Engineer: The target is a bacterial cupin domain-containing protein, with this sequence: MTAKLKYFTTFCVLFVVSCSSMPADTASRCPNWPIRTRSEQQDIHEDWGSLTWLAGTQYGNADGLVLGRVVLKAGMSNPRHRHPKCEEVLYMLKGRIVHSLGNESYTLSAGDTMTIPAGVFHGARCIGDEDADMIVAYSEGIRMFEKESYAPR

The starting design is a 67-residue minibinder: NAMFKFLVELFTEMERAQVADDADKLQELLDEARSVLDEMDKNGVKENSQKRMLKLLAEQMEYLLNN

The predicted pose of the binder on its target:
Amino acid sequence: MTAKLKYFTTFCVLFVVSCSSMPADTASRCPNWPIRTRSEQQDIHEDWGSLTWLAGTQYGNADGLVLGRVVLKAGMSNPRHRHPKCEEVLYMLKGRIVHSLGNESYTLSAGDTMTIPAGVFHGARCIGDEDADMIVAYSEGIRMFEKESYAPR
Amino acid sequence: NAMFKFLVELFTEMERAQVADDADKLQELLDEARSVLDEMDKNGVKENSQKRMLKLLAEQMEYLLNN
């Protein structure tokens, strides 16, 4: 019941009605398709760092994958979570992390990749003095997120 | 364009609500998703990838609230 989200929902409904006459799935493309420019990208800020989603179904430029850029602030951790239906591969651009994968942990540095199988709980902690920066890719166009404490059962 | 923004914000708020263990917020987000889906149906909006995504998000929130 926040006024902010209610305003946005009302506006979205009006826009959706306008799109009802468009061909299926072509109405879902981003404005500059097949390019999605940096100025179209939105940085999502969290207390531990940031996410920038580069491609995916809700961005109108990919139906078979999600691509993102993740920054972890020095000393911070993201929430431990899983993706029930997506395999993830991350690629380290800068910094160092300790990344959990189920009951194991691995240290990654710039240039390393890591595969995270679908359904496996994982999380990252940035170690050292600099922020960690990475590209993340997911094997589906829709990336579901399940926090460990909300796992089914 | 506005639908893109709504879905991005909905994904972000669902993740934050889970992190915060905030079931009241999850219910609010589910109610918003259902409202948009109901309006789409009333106006004859055909299945597309954005509508399918919104249905999947609503299903996930229902799952989280009931388990």

Where do they meet?

Analyst: Every structure and effect here is predicted, with no binding measurements involved. The binder's three helices cover a hydrophobic target helix running from about Leu5 to Val17, a patch around target Gln58 and Tyr59, and a target loop from Ile142 to Pro152. Salt bridges reach target Glu46, Arg143 and Lys147.

Engineer: Taking the start as the working design, what does L29R/E32D do?

Analyst: The mutant is predicted to bind more weakly. On binder helix 2, Leu29 grazes target Leu5, while Glu32 rests against it and hydrogen-bonds to target Thr9. Arginine may suit that greasy surface poorly, and aspartate may fall short, but there is no reliable pose to check.

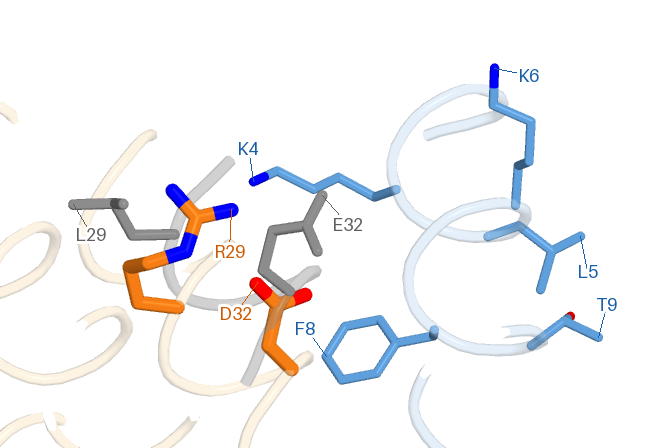
L29R/E32D near target Leu5, Phe8 and Thr9, with old side chains gray, new ones orange and target residues blue. Throughout, dashed lines are the polar contacts of just the one model drawn; the description keeps to bonds found in a majority of the models.

Engineer: And D22E?

Analyst: Predicted binding is far weaker. Asp22, in a binder loop, only brushes target Tyr150, and the mutant cannot be placed with confidence. So slight a contact does not explain the cost of one extra methylene.

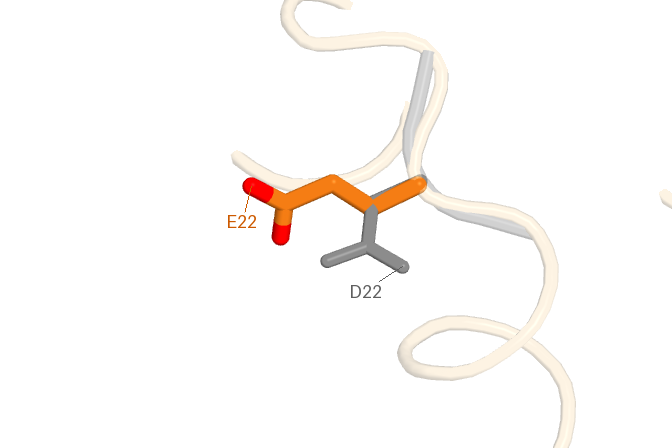
D22E laid onto the working design's pose, with no target residue close enough to draw.

Engineer: What about L29G/E39Q?

Analyst: It is predicted to bind more weakly, with no dependable pose. Glycine removes the side chain near target Leu5 and may destabilize binder helix 2, while glutamine neutralizes the glutamate lying against target Val13. Either could be responsible.

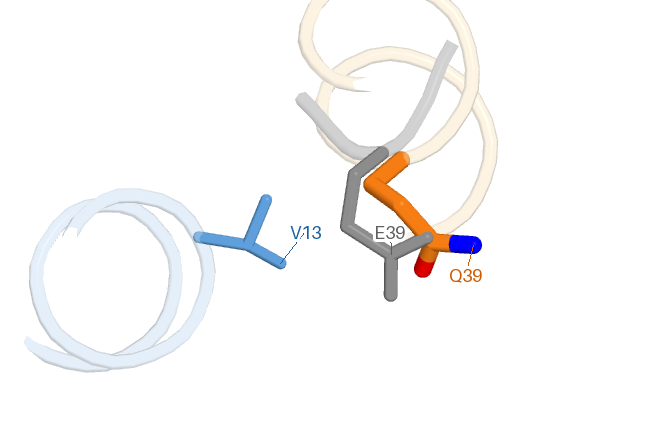
E39Q beside target Val13.

Engineer: How does E28F/M53R fare?

Analyst: This mutant is predicted to bind far more weakly, and its placement is uncertain. Binder Glu28 originally touches target Thr2, and Met53, on binder helix 3, nestles among target Thr57, Gln58 and Ile142. Putting a charge in that niche may be costly, though the phenylalanine could contribute.

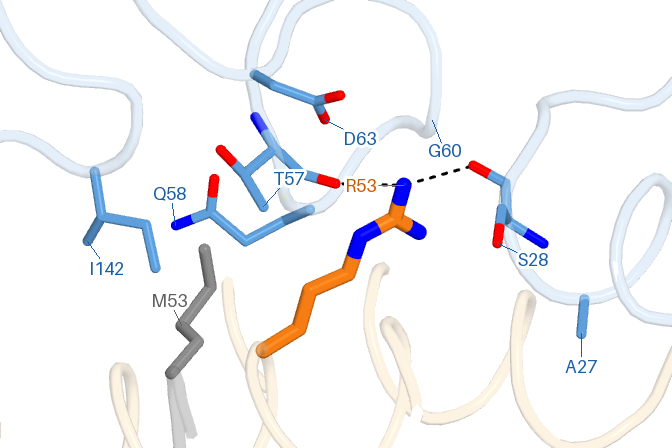
M53R among target Thr57, Gln58 and Ile142.

Engineer: What happens with F11Q/L56E?

Analyst: It is predicted to bind more tightly and becomes the working design. On binder helix 1, Phe11 lies against target Gln58 and Ile142; glutamine instead hydrogen-bonds to Gln58 and the backbone of target Arg143. Binder position 56 goes from skimming target Ile142 and Met144 to resting on Ile142, while binder Gln60 loses its hydrogen bond to target Glu146. Satisfying polar target groups may help, but neither replacement is tested alone.

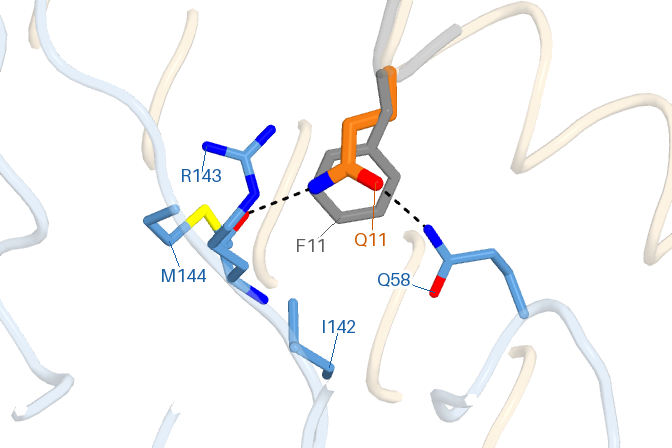
F11Q with target Gln58, Ile142, Arg143 and Met144.

Engineer: And E13L?

Analyst: Binding is expected to be much weaker, and no trustworthy pose emerges. Glu13 on binder helix 1 has no lasting target contact, so the contacts offer no explanation.

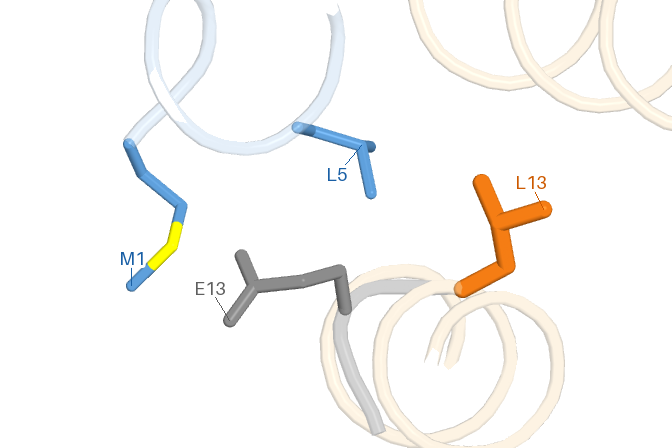
E13L laid onto the working design's pose, near target Met1 and Leu5.

Engineer: What does M3F/R16Q do?

Analyst: It is predicted to bind far more weakly, without a reliable pose. Binder Met3 only grazes target Cys12 and Val16, but binder Arg16 forms a salt bridge with target Glu46 and a hydrogen bond to the target's His45 backbone. Neutral glutamine cannot keep the salt bridge, a plausible cause, although the bulkier Phe3 may also matter.

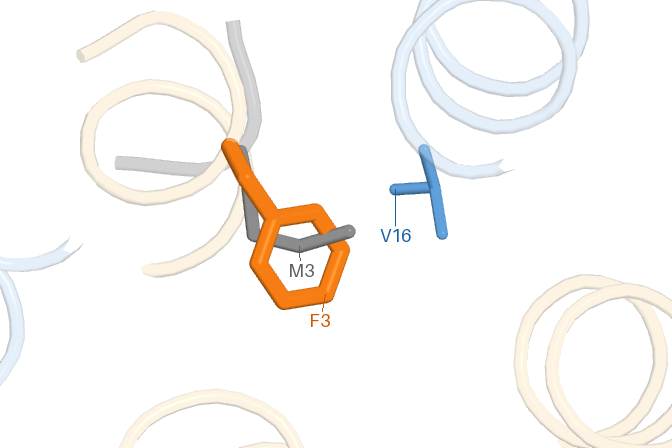
M3F laid onto the working design's pose, beside target Val16.

Engineer: How about F4A?

Analyst: This one is predicted to bind more tightly and is carried forward. Phe4 on binder helix 1 lies against target Ser28, Arg29 and Gly60, whereas alanine meets target Tyr59. Binder Gln50 and Gln60 gain hydrogen bonds to the target backbone at Gln58 and Phe145, respectively. Binder Gln11 loses its bond to Gln58, and binder Glu32 leaves target Leu5. A small side chain may let the helices settle more favorably.

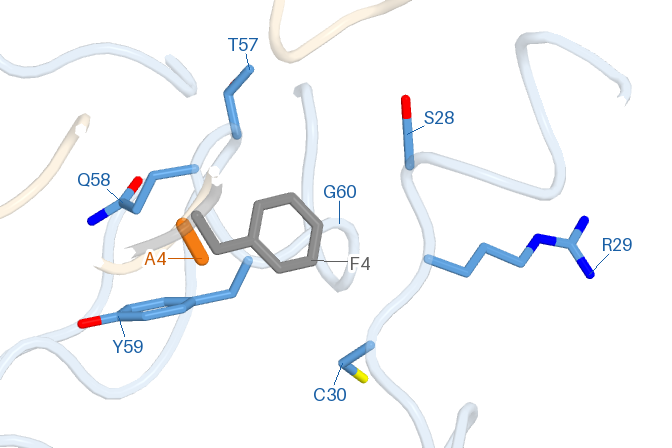
F4A with target Ser28, Arg29, Tyr59 and Gly60.

Engineer: And K5D/S49G?

Analyst: Predicted binding tightens, so both replacements join the working design. Binder Lys5 lies against target Phe8, while aspartate merely brushes target Gln42. On binder helix 3, Ser49 skims target Ser28, Thr57 and Asp63, and glycine keeps only the light touch on Thr57. Binder Gln50 gains contact with Ser28, and binder Met53 loses Thr57. Shorter side chains may ease the fit, but their effects cannot be separated.

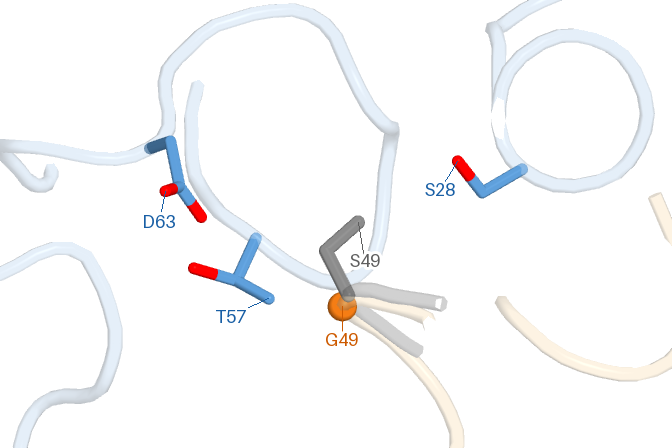
S49G near target Ser28, Thr57 and Asp63.

Engineer: What does N43Q change?

Analyst: Predicted binding is about the same, so it is not kept. Asn43 on binder helix 2 scarcely reaches target Val17. The longer glutamine rests against it, and binder Met3 gains contact with target Val16, to no evident benefit.

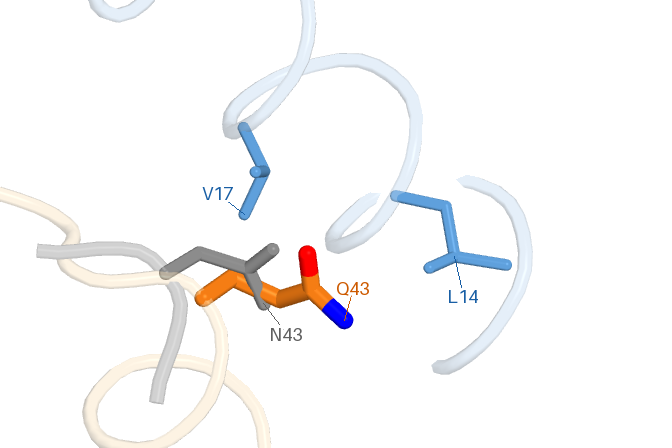
N43Q near target Leu14 and Val17.

Engineer: And N43K?

Analyst: Modelled binding again holds level, and Asn43 stays. Lysine stretches across target Val16 and Val17, and binder Ala2 picks up target Phe11. Both replacements suggest that extra contact at this edge is worth little.

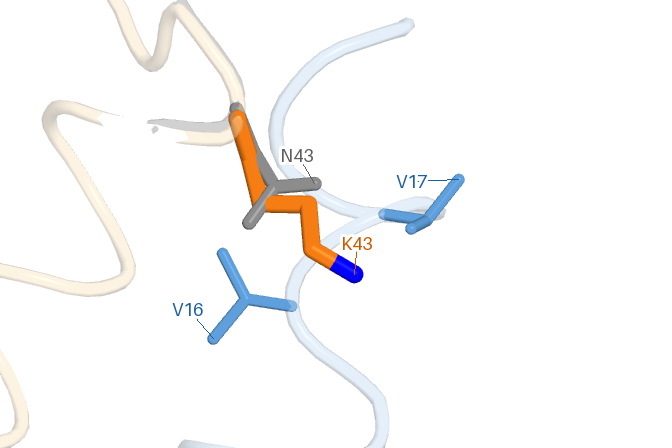
N43K beside target Val16 and Val17.

Engineer: What about F6Y/M40I?

Analyst: It is predicted to bind about as tightly, and the working design stands. Binder Phe6 contacts target Leu5 and Phe8, while tyrosine shifts to target Cys12. At binder position 40, isoleucine gives up methionine's contact with target Val16. This hydrophobic face may tolerate some rearrangement.

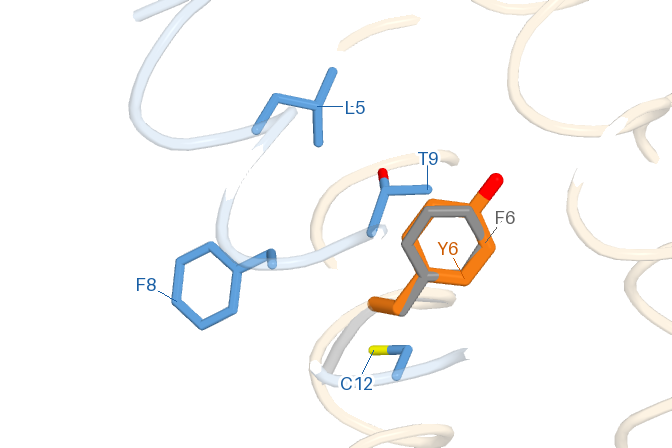
F6Y with target Leu5, Phe8, Thr9 and Cys12.

Engineer: How does N1S/E47M fare?

Analyst: Computed binding hardly moves, and neither is adopted. Both sit in binder loops, Asn1 brushing target Ala27 and Arg29, and Glu47 brushing target Ala24. Neither new residue holds a contact, and binder Arg52 loses its salt bridge to target Asp63, which suggests that pairing is dispensable.

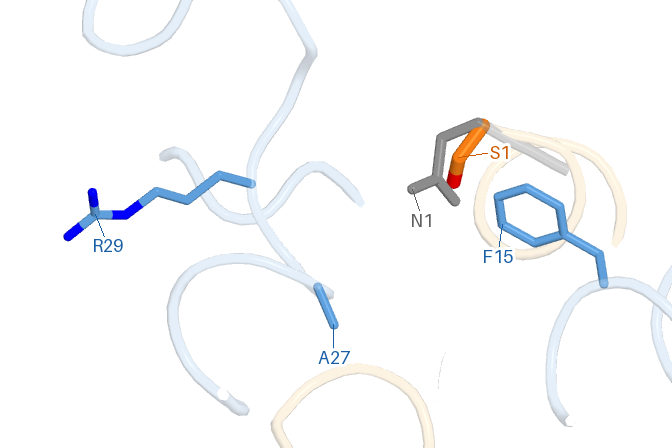
N1S near target Phe15, Ala27 and Arg29.

Engineer: And M40L/M53Y?

Analyst: The mutant is predicted to bind more weakly. Leucine loosens binder position 40's contact with target Val16. Tyrosine keeps methionine's contacts with target Gln58 and Ile142 and adds Thr57, but binder Gln50 no longer rests on Gln58, and binder Arg52 loses its salt bridge. Since the M40I mutant tolerates losing Val16, crowding by the ring is the likelier cause, though unproven.

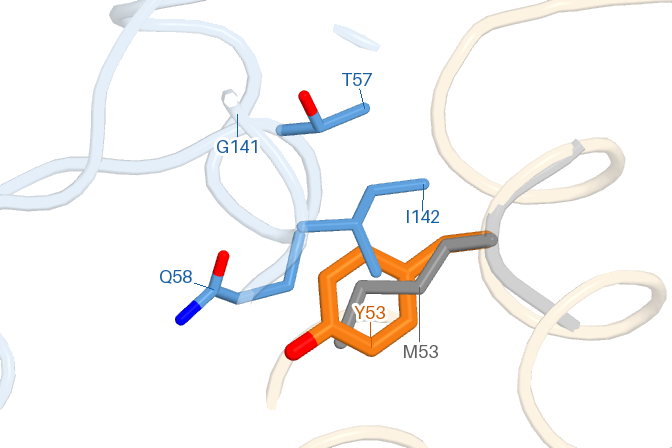
M53Y among target Thr57, Gln58, Gly141 and Ile142.

Engineer: What happens with K25M/E32Q?

Analyst: Predicted affinity is essentially unchanged, so the pair is left out. Both original residues, on binder helix 2, graze target Met1. Met25 sits against it more fully, while Gln32 contacts target Leu5 and Thr9 and hydrogen-bonds to the latter. Binder Ala2 and Leu29 also gain contacts on that target helix, without a net reward.

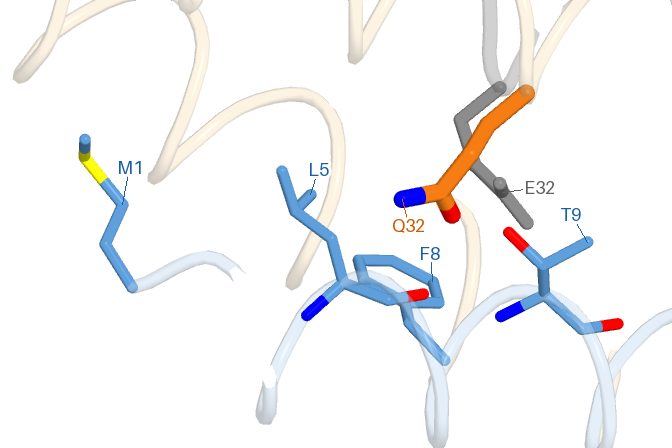
E32Q with target Met1, Leu5, Phe8 and Thr9.

Engineer: And E28M?

Analyst: It is expected to bind much as before and is not kept. Binder position 28 trades a faint contact with target Thr2 for one with target Leu5. Its tolerance of a hydrophobic residue points toward arginine as the trouble in E28F/M53R, though phenylalanine is bulkier than methionine.

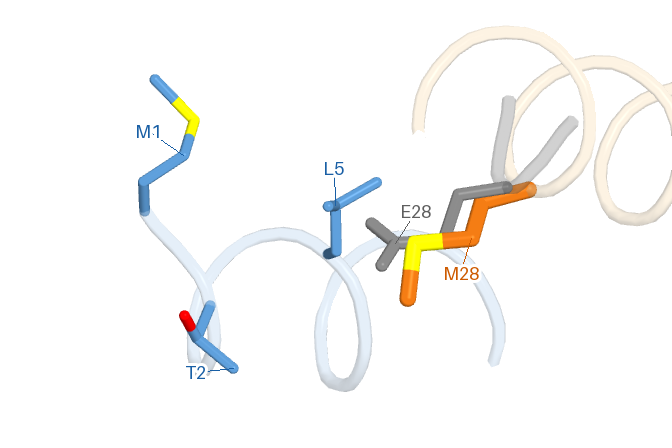
E28M near target Met1, Thr2 and Leu5.

Engineer: What does A4M/Q60R do?

Analyst: It is predicted to bind far more weakly. Binder position 4 still touches target Tyr59. Arg60 keeps glutamine's contact with target Met144 and adds a salt bridge to target Glu146, and binder Lys25 gains target Met1. These contacts do not explain the drop. Renewed bulk at position 4 would fit the F4A result, but arginine may share the blame.

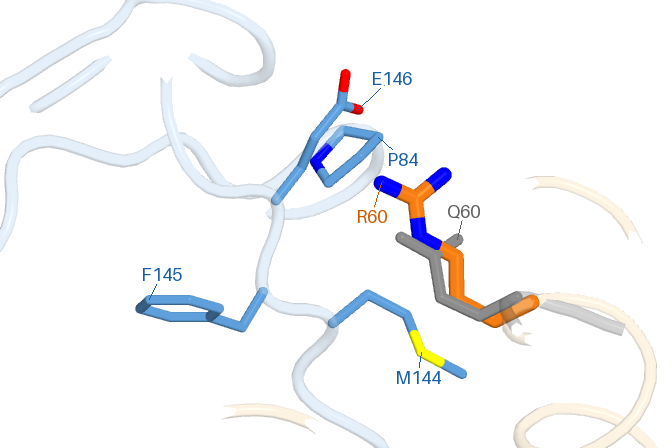
Q60R with target Pro84, Met144, Phe145 and Glu146.

Engineer: How about D21E?

Analyst: There is no appreciable change in predicted binding, and aspartate stays. In its binder loop, Asp21 forms a salt bridge with target Lys147 and hydrogen-bonds to the target's Ala151 backbone. Glutamate only skims target Lys147, Ser149 and Tyr150. Binder Val19 swaps its backbone hydrogen bond to Lys147 for packing, and binder Ala2 gains target Phe11, which may offset the losses.

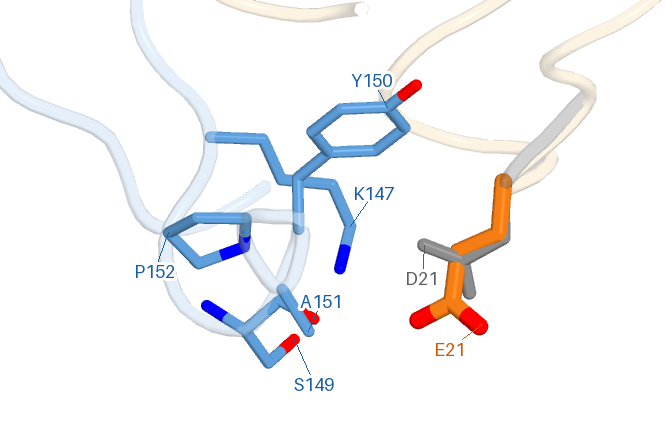
D21E near target Lys147, Ser149, Tyr150 and Ala151.

Engineer: And E15R/E39L?

Analyst: This mutant is predicted to bind more weakly. Glu15 on binder helix 1 pairs with target Arg143. Arginine keeps the contact with target Phe145 and finds target Glu46, but brings a positive charge close to Arg143. Binder position 39 touches target Val13 either way. Repulsion is a reasonable inference, although both mutants lacking Glu39 fare worse.

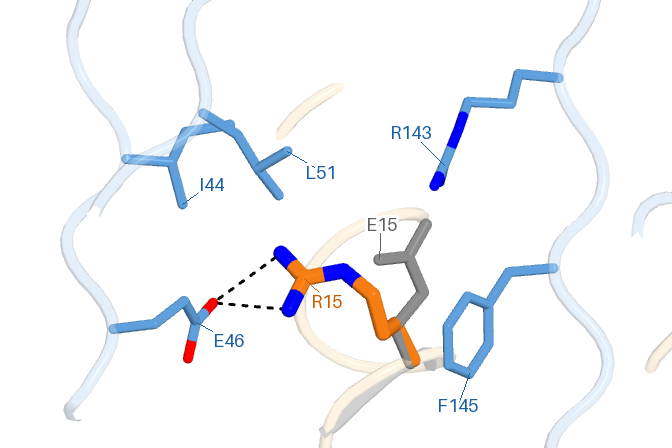
E15R with target Glu46, Arg143 and Phe145.

Engineer: Which design is best overall?

Analyst: The working design carrying F4A/K5D/F11Q/S49G/L56E, which has a confidently modelled interface and is predicted to bind far more tightly than the start. Its sequence is: NAMADFLVELQTEMERAQVADDADKLQELLDEARSVLDEMDKNGVKENGQKRMLKELAEQMEYLLNN

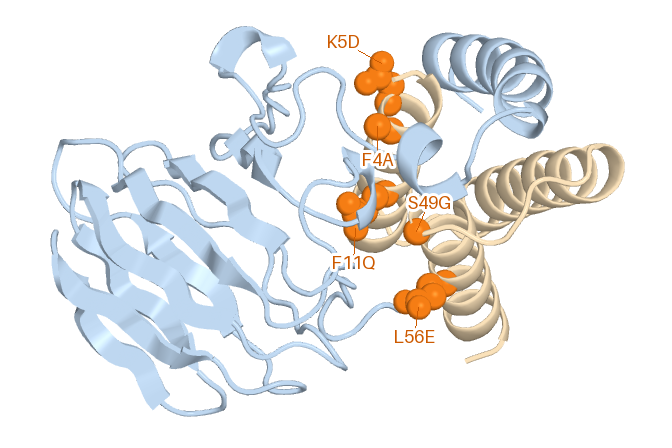
The whole final complex, with the target pale blue, the binder pale orange and side chains that differ from the start as orange spheres.

Engineer: What does this target want from a binder?

Analyst: The predictions favor a polar stretch on binder helix 1: Gln11 and Gln18 bonding to the target loop's backbone, acidic Glu15 facing target Arg143, and basic Arg16 facing target Glu46. Hydrophobic side chains complete the interface, with binder Val19 on target Phe145, binder Leu57 on target Met144, binder Leu26 and Leu64 on target Tyr150, and the binder's flexible Met53 on target Ile142. Binder position 4 is best kept small, while Asp5 with Gly49, and Gln11 with Glu56, are supported only as pairs.

On evidence from double replacements, the predictions disfavor reversing the charge at binder position 15, neutralizing 16, putting arginine or tyrosine at 53, and replacing Leu29 or Glu39. They also favor keeping binder Glu13 and Asp22, despite their scant contacts. Extra packing along the target's hydrophobic helix brings little predicted gain.